# A minibinder against an anti-sigma factor antagonist

The target is an anti-sigma factor antagonist from Lachnospiraceae, possibly a single domain of the full protein. The site is a mostly helical surface where charged side chains lie beside a hydrophobic patch, and the binder is an 88-residue miniprotein. All structures here are computed, and every change in binding reflects a prediction of the interface, with nothing measured.

Target sequence: MEYQIQENCLTVFMPKEVDHYSSEKIKQDADKLIQKKHIKHMIFDFKNTDFMDSSGIGVIMGRYRLLSIIGGEIWAVHVSERLKKTLLMSGVGKYIHVCEEEEVR

Starting binder sequence: GPYTLEELQEEAEESIVKMIRDQIDPNPGKIEIELLSVDASNPNKPSFIFKVYAPKVKNLRATIEATAYIEDGEVEILPDFLEVEREQ

Backbone model:
Amino acid sequence: MEYQIQENCLTVFMPKEVDHYSSEKIKQDADKLIQKKHIKHMIFDFKNTDFMDSSGIGVIMGRYRLLSIIGGEIWAVHVSERLKKTLLMSGVGKYIHVCEEEEVR
Amino acid sequence: GPYTLEELQEEAEESIVKMIRDQIDPNPGKIEIELLSVDASNPNKPSFIFKVYAPKVKNLRATIEATAYIEDGEVEILPDFLEVEREQ
């Protein structure tokens, strides 16, 4: 998995398929980085992501629940139109900032 | 394996306290932790669900799942928030 840290913001470059197995790895890696680098904000970058199931939603929501306690915010960026429907139907859009990759309306 | 569920539960509770202290409030005071359920169907990945109350951490009330990842005789426990109740 690929990650980037700038100050207190952790960017997670999500894989092509976000399923049960990749979600467990992302959760483990992200939680270690959050602790080690005192992360407050996160960006989930979906530029290369074709698919995400409910386990991926769980990774996002678990990190939201933690970081929101300390006033942190989460963004999902480069979100395809198909993935945006998945995110919004899950209800996660009430808690995180969802940004489309093309800014199409 | 080399760990009883009781030992893993104790480690899981400690990991929750550590997560709160390290990531939320370094002086959390009392943290009340109640076991709600155990899923030991996978002996290499047992998980525990706790009800957690930290009154001095803005009255934090949460449901936390702690999953134990057991590999090569080593245990890593990762707590994860399933639900956080909002203070009124």

The binder meets the site mainly through helix 1 and strand 4. Each mutant is built on the working design, meaning the best so far, and compared with it. Substitutions carry forward only when I say they are kept.

## Helix 1 and the strands

The first mutant combines Y69Q and L82E. Binder Tyr69, on strand 3, grazes target Glu24, Lys27 and Gln28, while binder Leu82, on strand 4, makes a backbone hydrogen bond to target Arg65. Under these substitutions, the interface is predicted to become far weaker. The binder cannot be placed reliably on the target, and this mutant alone cannot separate the two effects.

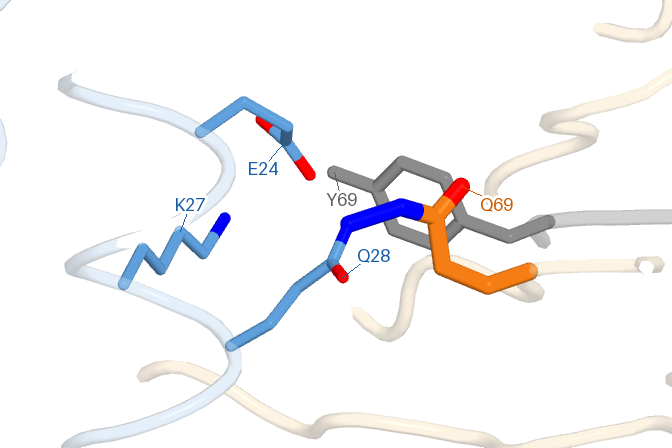
Y69Q beside target Glu24, Lys27 and Gln28, with the old side chain gray, the new one orange and target residues blue. Here and below, any dashes link polar atoms that lie close in one sampled model; the text goes by what most predictions agree on, which may be fewer bonds.

I24V changes a helix 1 isoleucine that rests against target Leu66, Ile69 and Ile70. Judged against the working design, the mutant's modelled hold is looser. Valine still reaches Ile69 and Ile70 but loses Leu66, and new contacts from binder Gln23 and Glu76 do not make up the difference. One carbon shorter, valine probably underfills the hydrophobic patch.

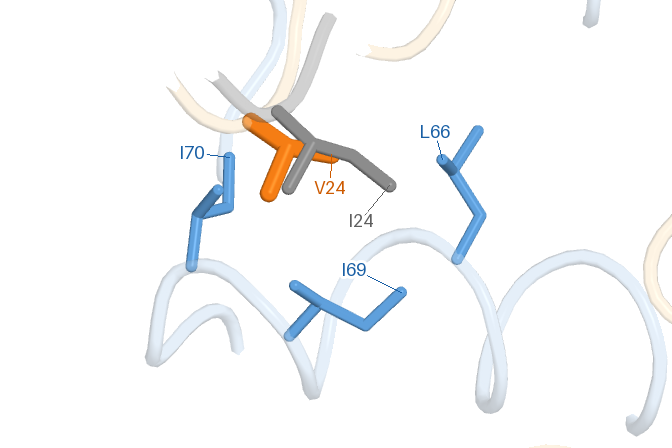
I24V with target Leu66, Ile69 and Ile70.

Q23F and I24F together replace that isoleucine and its neighbor Gln23, which lies against target Gln35. Binding is expected to decrease sharply relative to the working design. No dependable complex emerges. Adjacent aromatic rings may be too bulky between these helices, though I cannot assign the loss to either one.

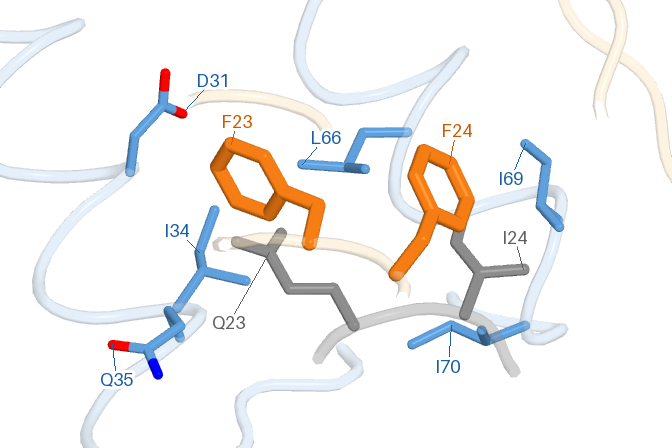
Q23F and I24F with target Asp31, Ile34, Gln35, Leu66, Ile69 and Ile70.

Y69Q now appears alone, removing the ring that skims target Glu24, Lys27 and Gln28. In the prediction, this mutant seems to bind less strongly than the working design. Glutamine stays in faint contact with Glu24 and Gln28, and binder Arg86 gains packing against target Ile69. The tyrosine may cover this surface better than its light contacts suggest. The loss is smaller than in the first mutant, implying that L82E added harm there.

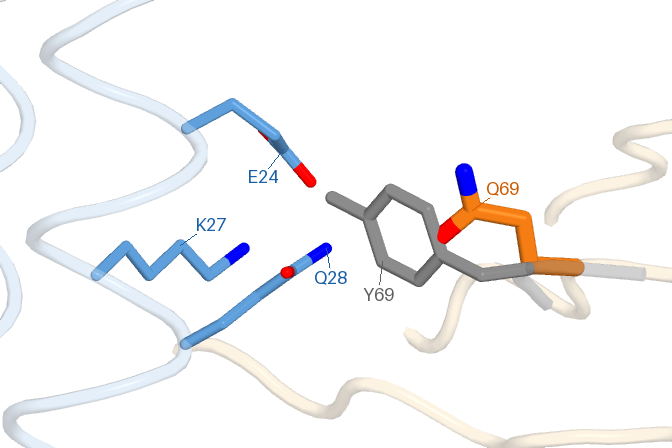
Y69Q with target Glu24, Lys27 and Gln28.

## The loop at the rim and strand 4

K45M replaces a binder loop lysine that forms a salt bridge with target Glu24. Under this substitution, the computed interface becomes much weaker. Methionine only brushes the glutamate. It offers a similarly long, flexible chain without the charge, so the ion pair is probably what matters.

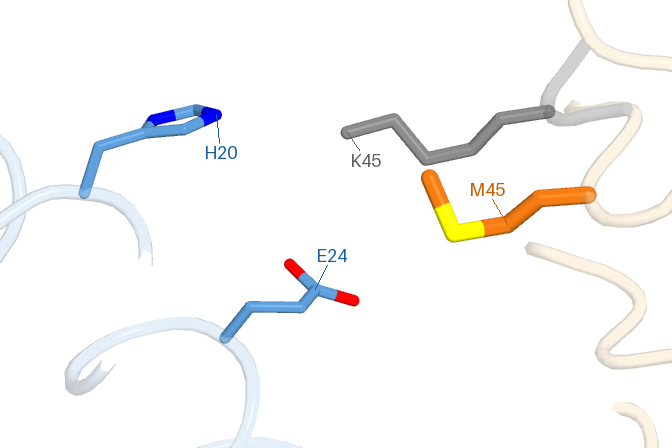
K45M with target His20 and Glu24.

P79L alters a strand 4 proline in marginal contact with target Asp31. Against the working design, the predicted hold is firmer, and P79L is kept. The leucine itself only grazes target Asp31 and Arg63, but binder Leu78 now packs against target Lys27. The benefit may therefore be indirect: proline restricts the backbone, and removing it could let the strand settle more comfortably.

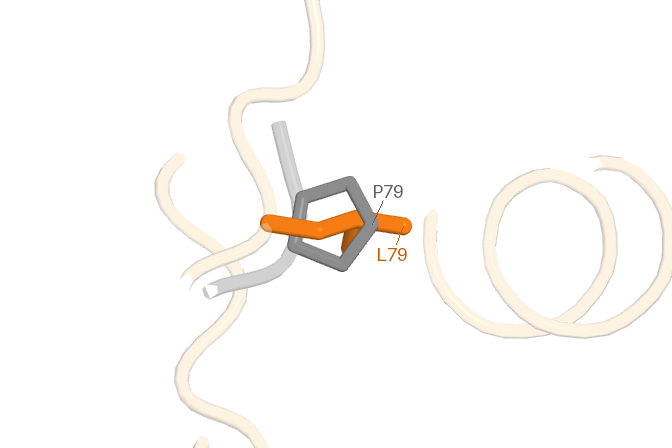
P79L, with no target residue near enough to draw.

F81S changes binder Phe81, which hydrogen-bonds through its backbone to target Arg65 and nestles against Arg65, Leu66 and Ile69. Binding is expected to fall steeply relative to the working design, which now includes Leu79. The mutant has no trustworthy docked position. A small, polar serine presumably cannot replace the nonpolar surface that the ring buries.

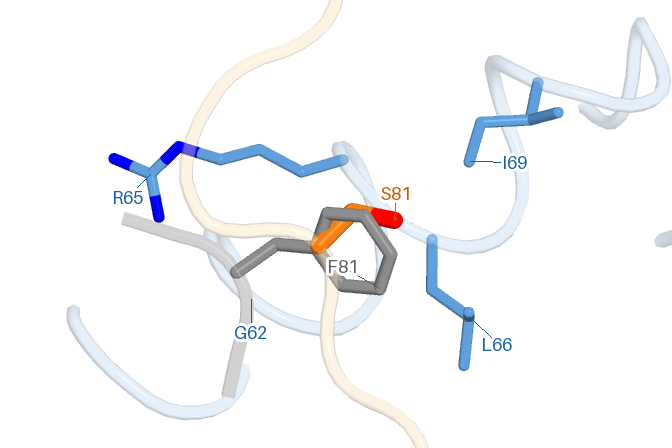
F81S with target Gly62, Arg65, Leu66 and Ile69.

Farther along strand 4, V84P replaces a valine that leans on target Arg65 and Ile69. As modelled, the mutant binds far less strongly than the working design. Proline makes no lasting target contact, binder Leu82 loses its backbone hydrogen bond to target Arg65, and binder Arg86 loses its bond to the backbone of target Ser68. Proline likely distorts the strand and moves its neighbors out of position.

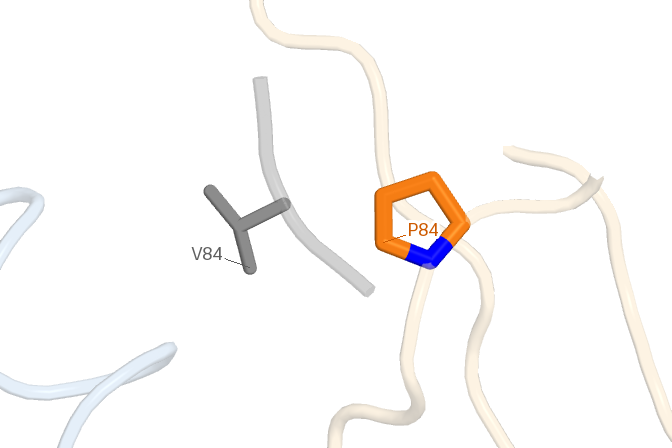
V84P, with the old binder laid onto the new pose and no target residue near enough to draw.

D80Y replaces the strand 4 aspartate that forms salt bridges with target Lys27 and Arg63. The predicted interface becomes far weaker, with no reliable arrangement of the partners. A compact carboxylate suits these basic residues, and tyrosine probably suffers from lacking the charge, adding bulk, or both.

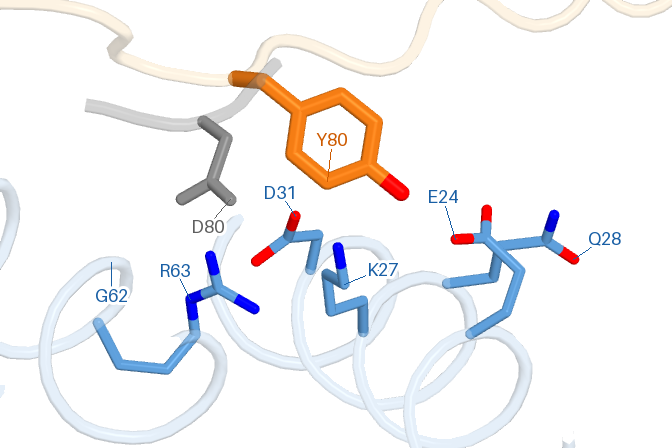
D80Y with target Glu24, Lys27, Gln28, Asp31, Gly62 and Arg63.

F81I returns to the binder ring that covers target Arg65, Leu66 and Ile69. Compared with the working design, the computed hold is looser. Isoleucine preserves the backbone hydrogen bond and the packing against Arg65 and Leu66, but misses Ile69. Binder Arg86 also loses its bond to target Ser68. The milder loss than with serine suggests that hydrophobicity does part of the job and the ring's reach adds to it.

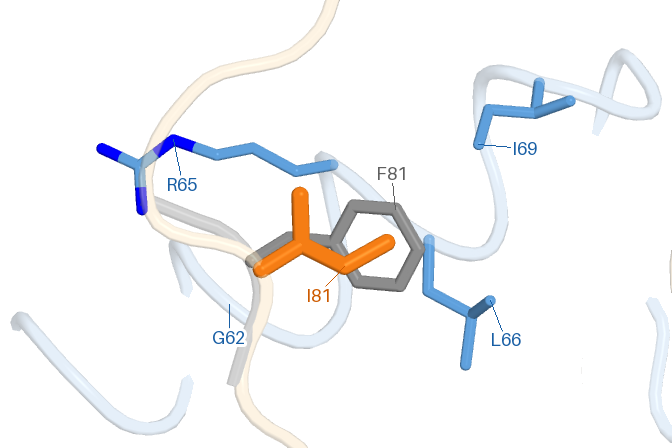
F81I with target Gly62, Arg65, Leu66 and Ile69.

V84D puts an acid where binder Val84 meets target Arg65 and Ile69. Binding is expected to decrease. The aspartate hardly engages Arg65, despite their opposite charges. Binder Glu87 forms a salt bridge with it instead, binder Lys58 bonds to the backbone of target Ile69, and binder Arg86 lets go of target Ser68. These new polar contacts apparently cannot replace the valine's packing and its preference for a strand conformation.

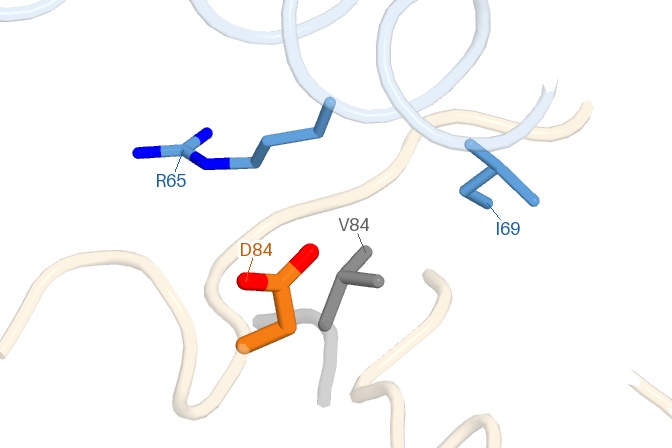
V84D with target Arg65 and Ile69.

N42D changes a binder loop asparagine that has no persistent contact with the target. The mutant is predicted to bind about as strongly as the working design, and it is not kept. Aspartate likewise stays clear of the target, which probably explains why the added charge matters little.

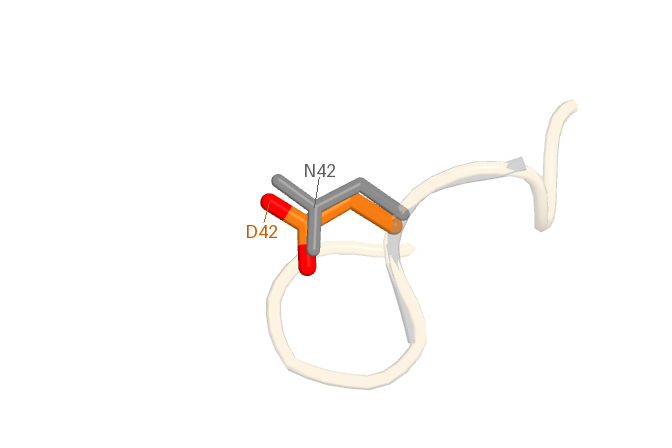
N42D, with no target residue near enough to draw.

## Helix 1 and the binder's loops

Q23R lengthens the helix 1 side chain that rests on target Gln35 and gives it a positive charge. Under this substitution, the modelled interface becomes weaker. Arginine hydrogen-bonds to the backbone of target Ile34 and Ile39 and lies against His38. Meanwhile, binder Tyr69 loses packing against target Glu24, and binder Arg86 loses its bond to target Ser68. Accommodating the arginine may shift the binder at the expense of contacts elsewhere.

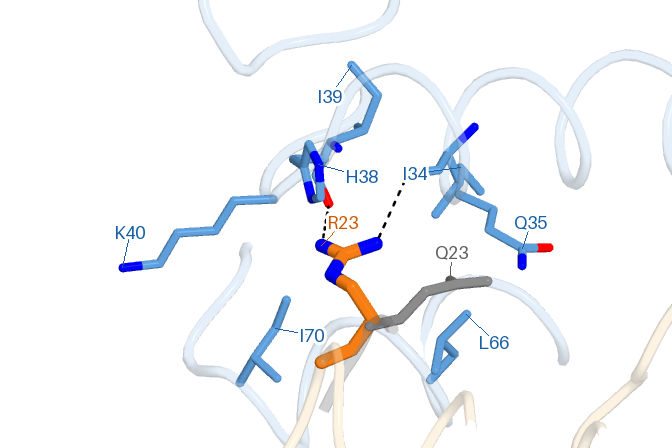
Q23R with target residues including Ile34, Gln35, His38 and Ile39.

I24W puts tryptophan in place of binder Ile24, which in the current working design sits against target Ile69. The predicted hold is far looser, and no credible binding mode is found. Taken with the valine result, this suggests a space that fits isoleucine closely and cannot take an indole ring.

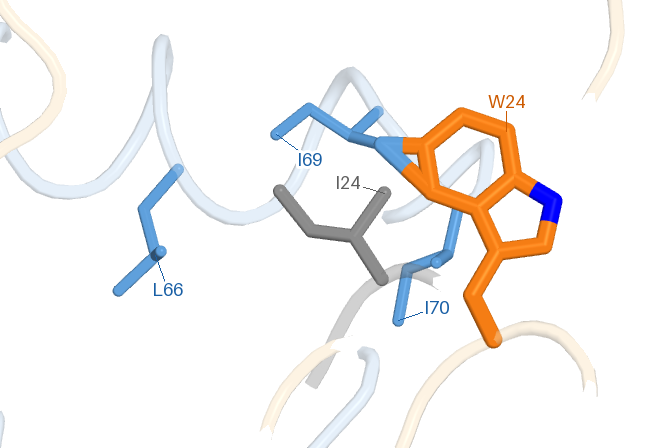
I24W with target Leu66, Ile69 and Ile70.

M19L replaces a helix 1 methionine that just reaches target Leu66. Binding is expected to increase relative to the working design, so M19L is kept alongside P79L. Leucine touches Leu66 just as lightly, and the contacts do not explain the gain. A less flexible side chain might steady the helix, but that is conjecture.

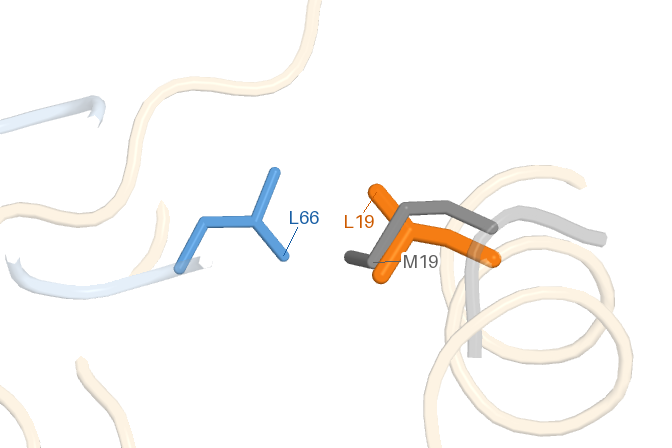
M19L with target Leu66.

K45R exchanges one basic residue for another at the salt bridge with target Glu24. In the model, this mutant seems to bind about as strongly as the working design, so lysine stays. Arginine preserves the bridge. Set beside K45M, this suggests that positive charge matters more here than the shape of the group carrying it.

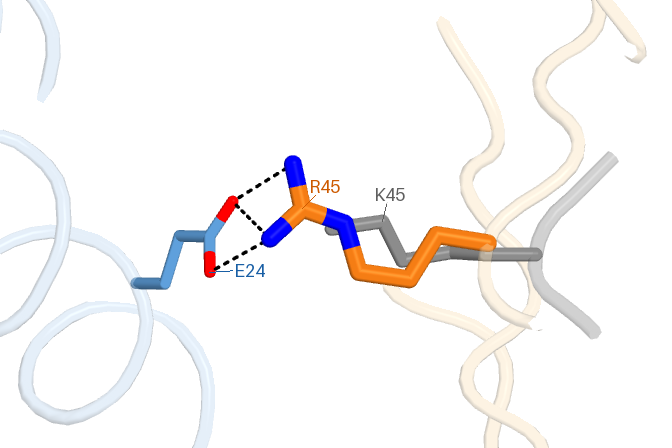
K45R with target Glu24.

Q23W and I24F together replace the helix 1 residues that contact target Gln35 and Ile69, respectively. The computed interface becomes much weaker, leaving no reliable complex to inspect. The effects cannot be separated, but every mutant with an aromatic residue at binder position 24 has behaved this way, consistent with crowding.

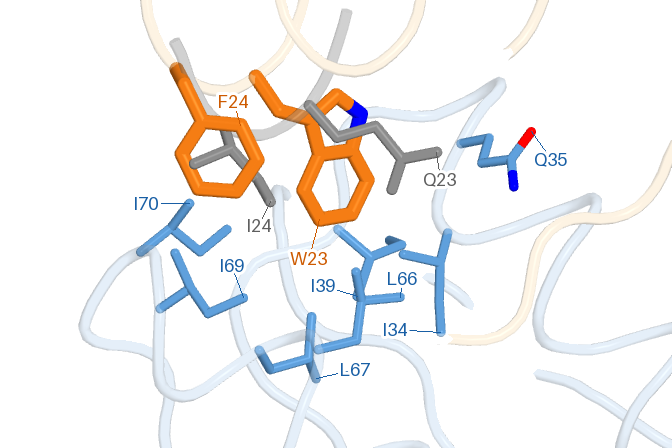
Q23W and I24F with target residues including Ile34, Gln35, Leu66, Ile69 and Ile70.

Q23M is paired with K56G. Binder Gln23 lies against target Gln35, while binder Lys56, in a loop, has no sustained target contact. Judged against the working design, the predicted hold is firmer, and both substitutions are kept. Met23 retains the contact with target Gln35 and adds Ile34 and Leu66, while Gly56 remains out of steady contact. A flexible nonpolar chain plausibly extends the hydrophobic interface, but glycine could also alter the loop, and neither substitution is tested alone.

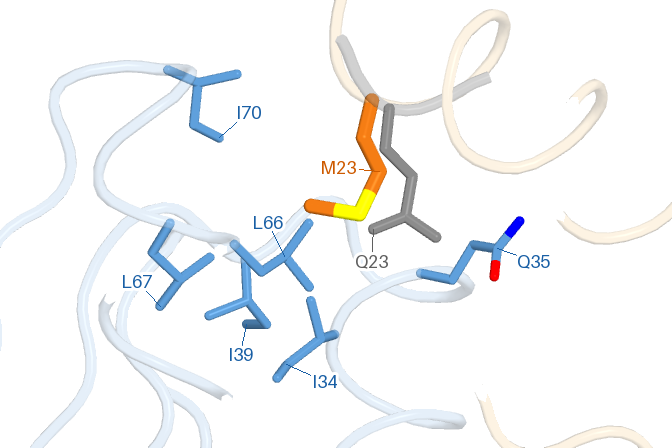
Q23M with target Ile34, Gln35, Ile39, Leu66, Leu67 and Ile70.

## The interface as a whole

The best design overall carries M19L, Q23M, K56G and P79L. It is predicted to bind far better than the starting design, and its interface is modelled with confidence.

Final binder sequence: GPYTLEELQEEAEESIVKLIRDMIDPNPGKIEIELLSVDASNPNKPSFIFKVYAPGVKNLRATIEATAYIEDGEVEILLDFLEVEREQ

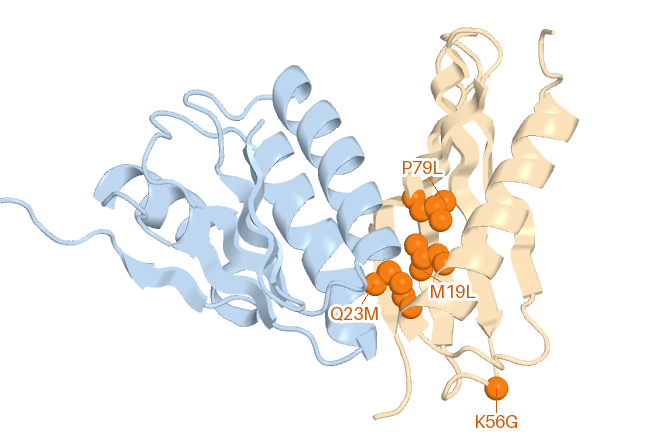
The final complex, with the target pale blue, the binder pale orange and side chains that differ from the start as orange spheres.

The predictions favor a binder that covers the target's hydrophobic patch with closely fitted side chains. Binder Ile24 meets target Ile69 and Ile70, Phe81 spans target Arg65, Leu66 and Ile69, and binder Val84 and Leu60 also gather around target Ile69. At binder position 23, methionine reaches target Ile34 and Leu66 and is favored at least in combination with Gly56. Leucine is preferred to methionine at position 19, for no reason evident in the contacts.

Around the patch, the predictions favor complementary charges: lysine or arginine at binder position 45 for target Glu24, and aspartate at 80 for target Lys27 and Arg63. Binder Tyr69, which ends up hydrogen-bonded to target Glu24, is preferred to glutamine. Binder Glu76 pairs with target Lys32, though no mutant tests it.

Strand 4 fares best in the models without proline at 79 or 84, and with the backbone hydrogen bonds from Phe81 and Leu82 to target Arg65 intact. The changes the predictions advise against are neutralizing binder position 45 or 80, shrinking 24 or 81, placing arginine at 23 or aspartate at 84, and forcing an aromatic ring into position 24.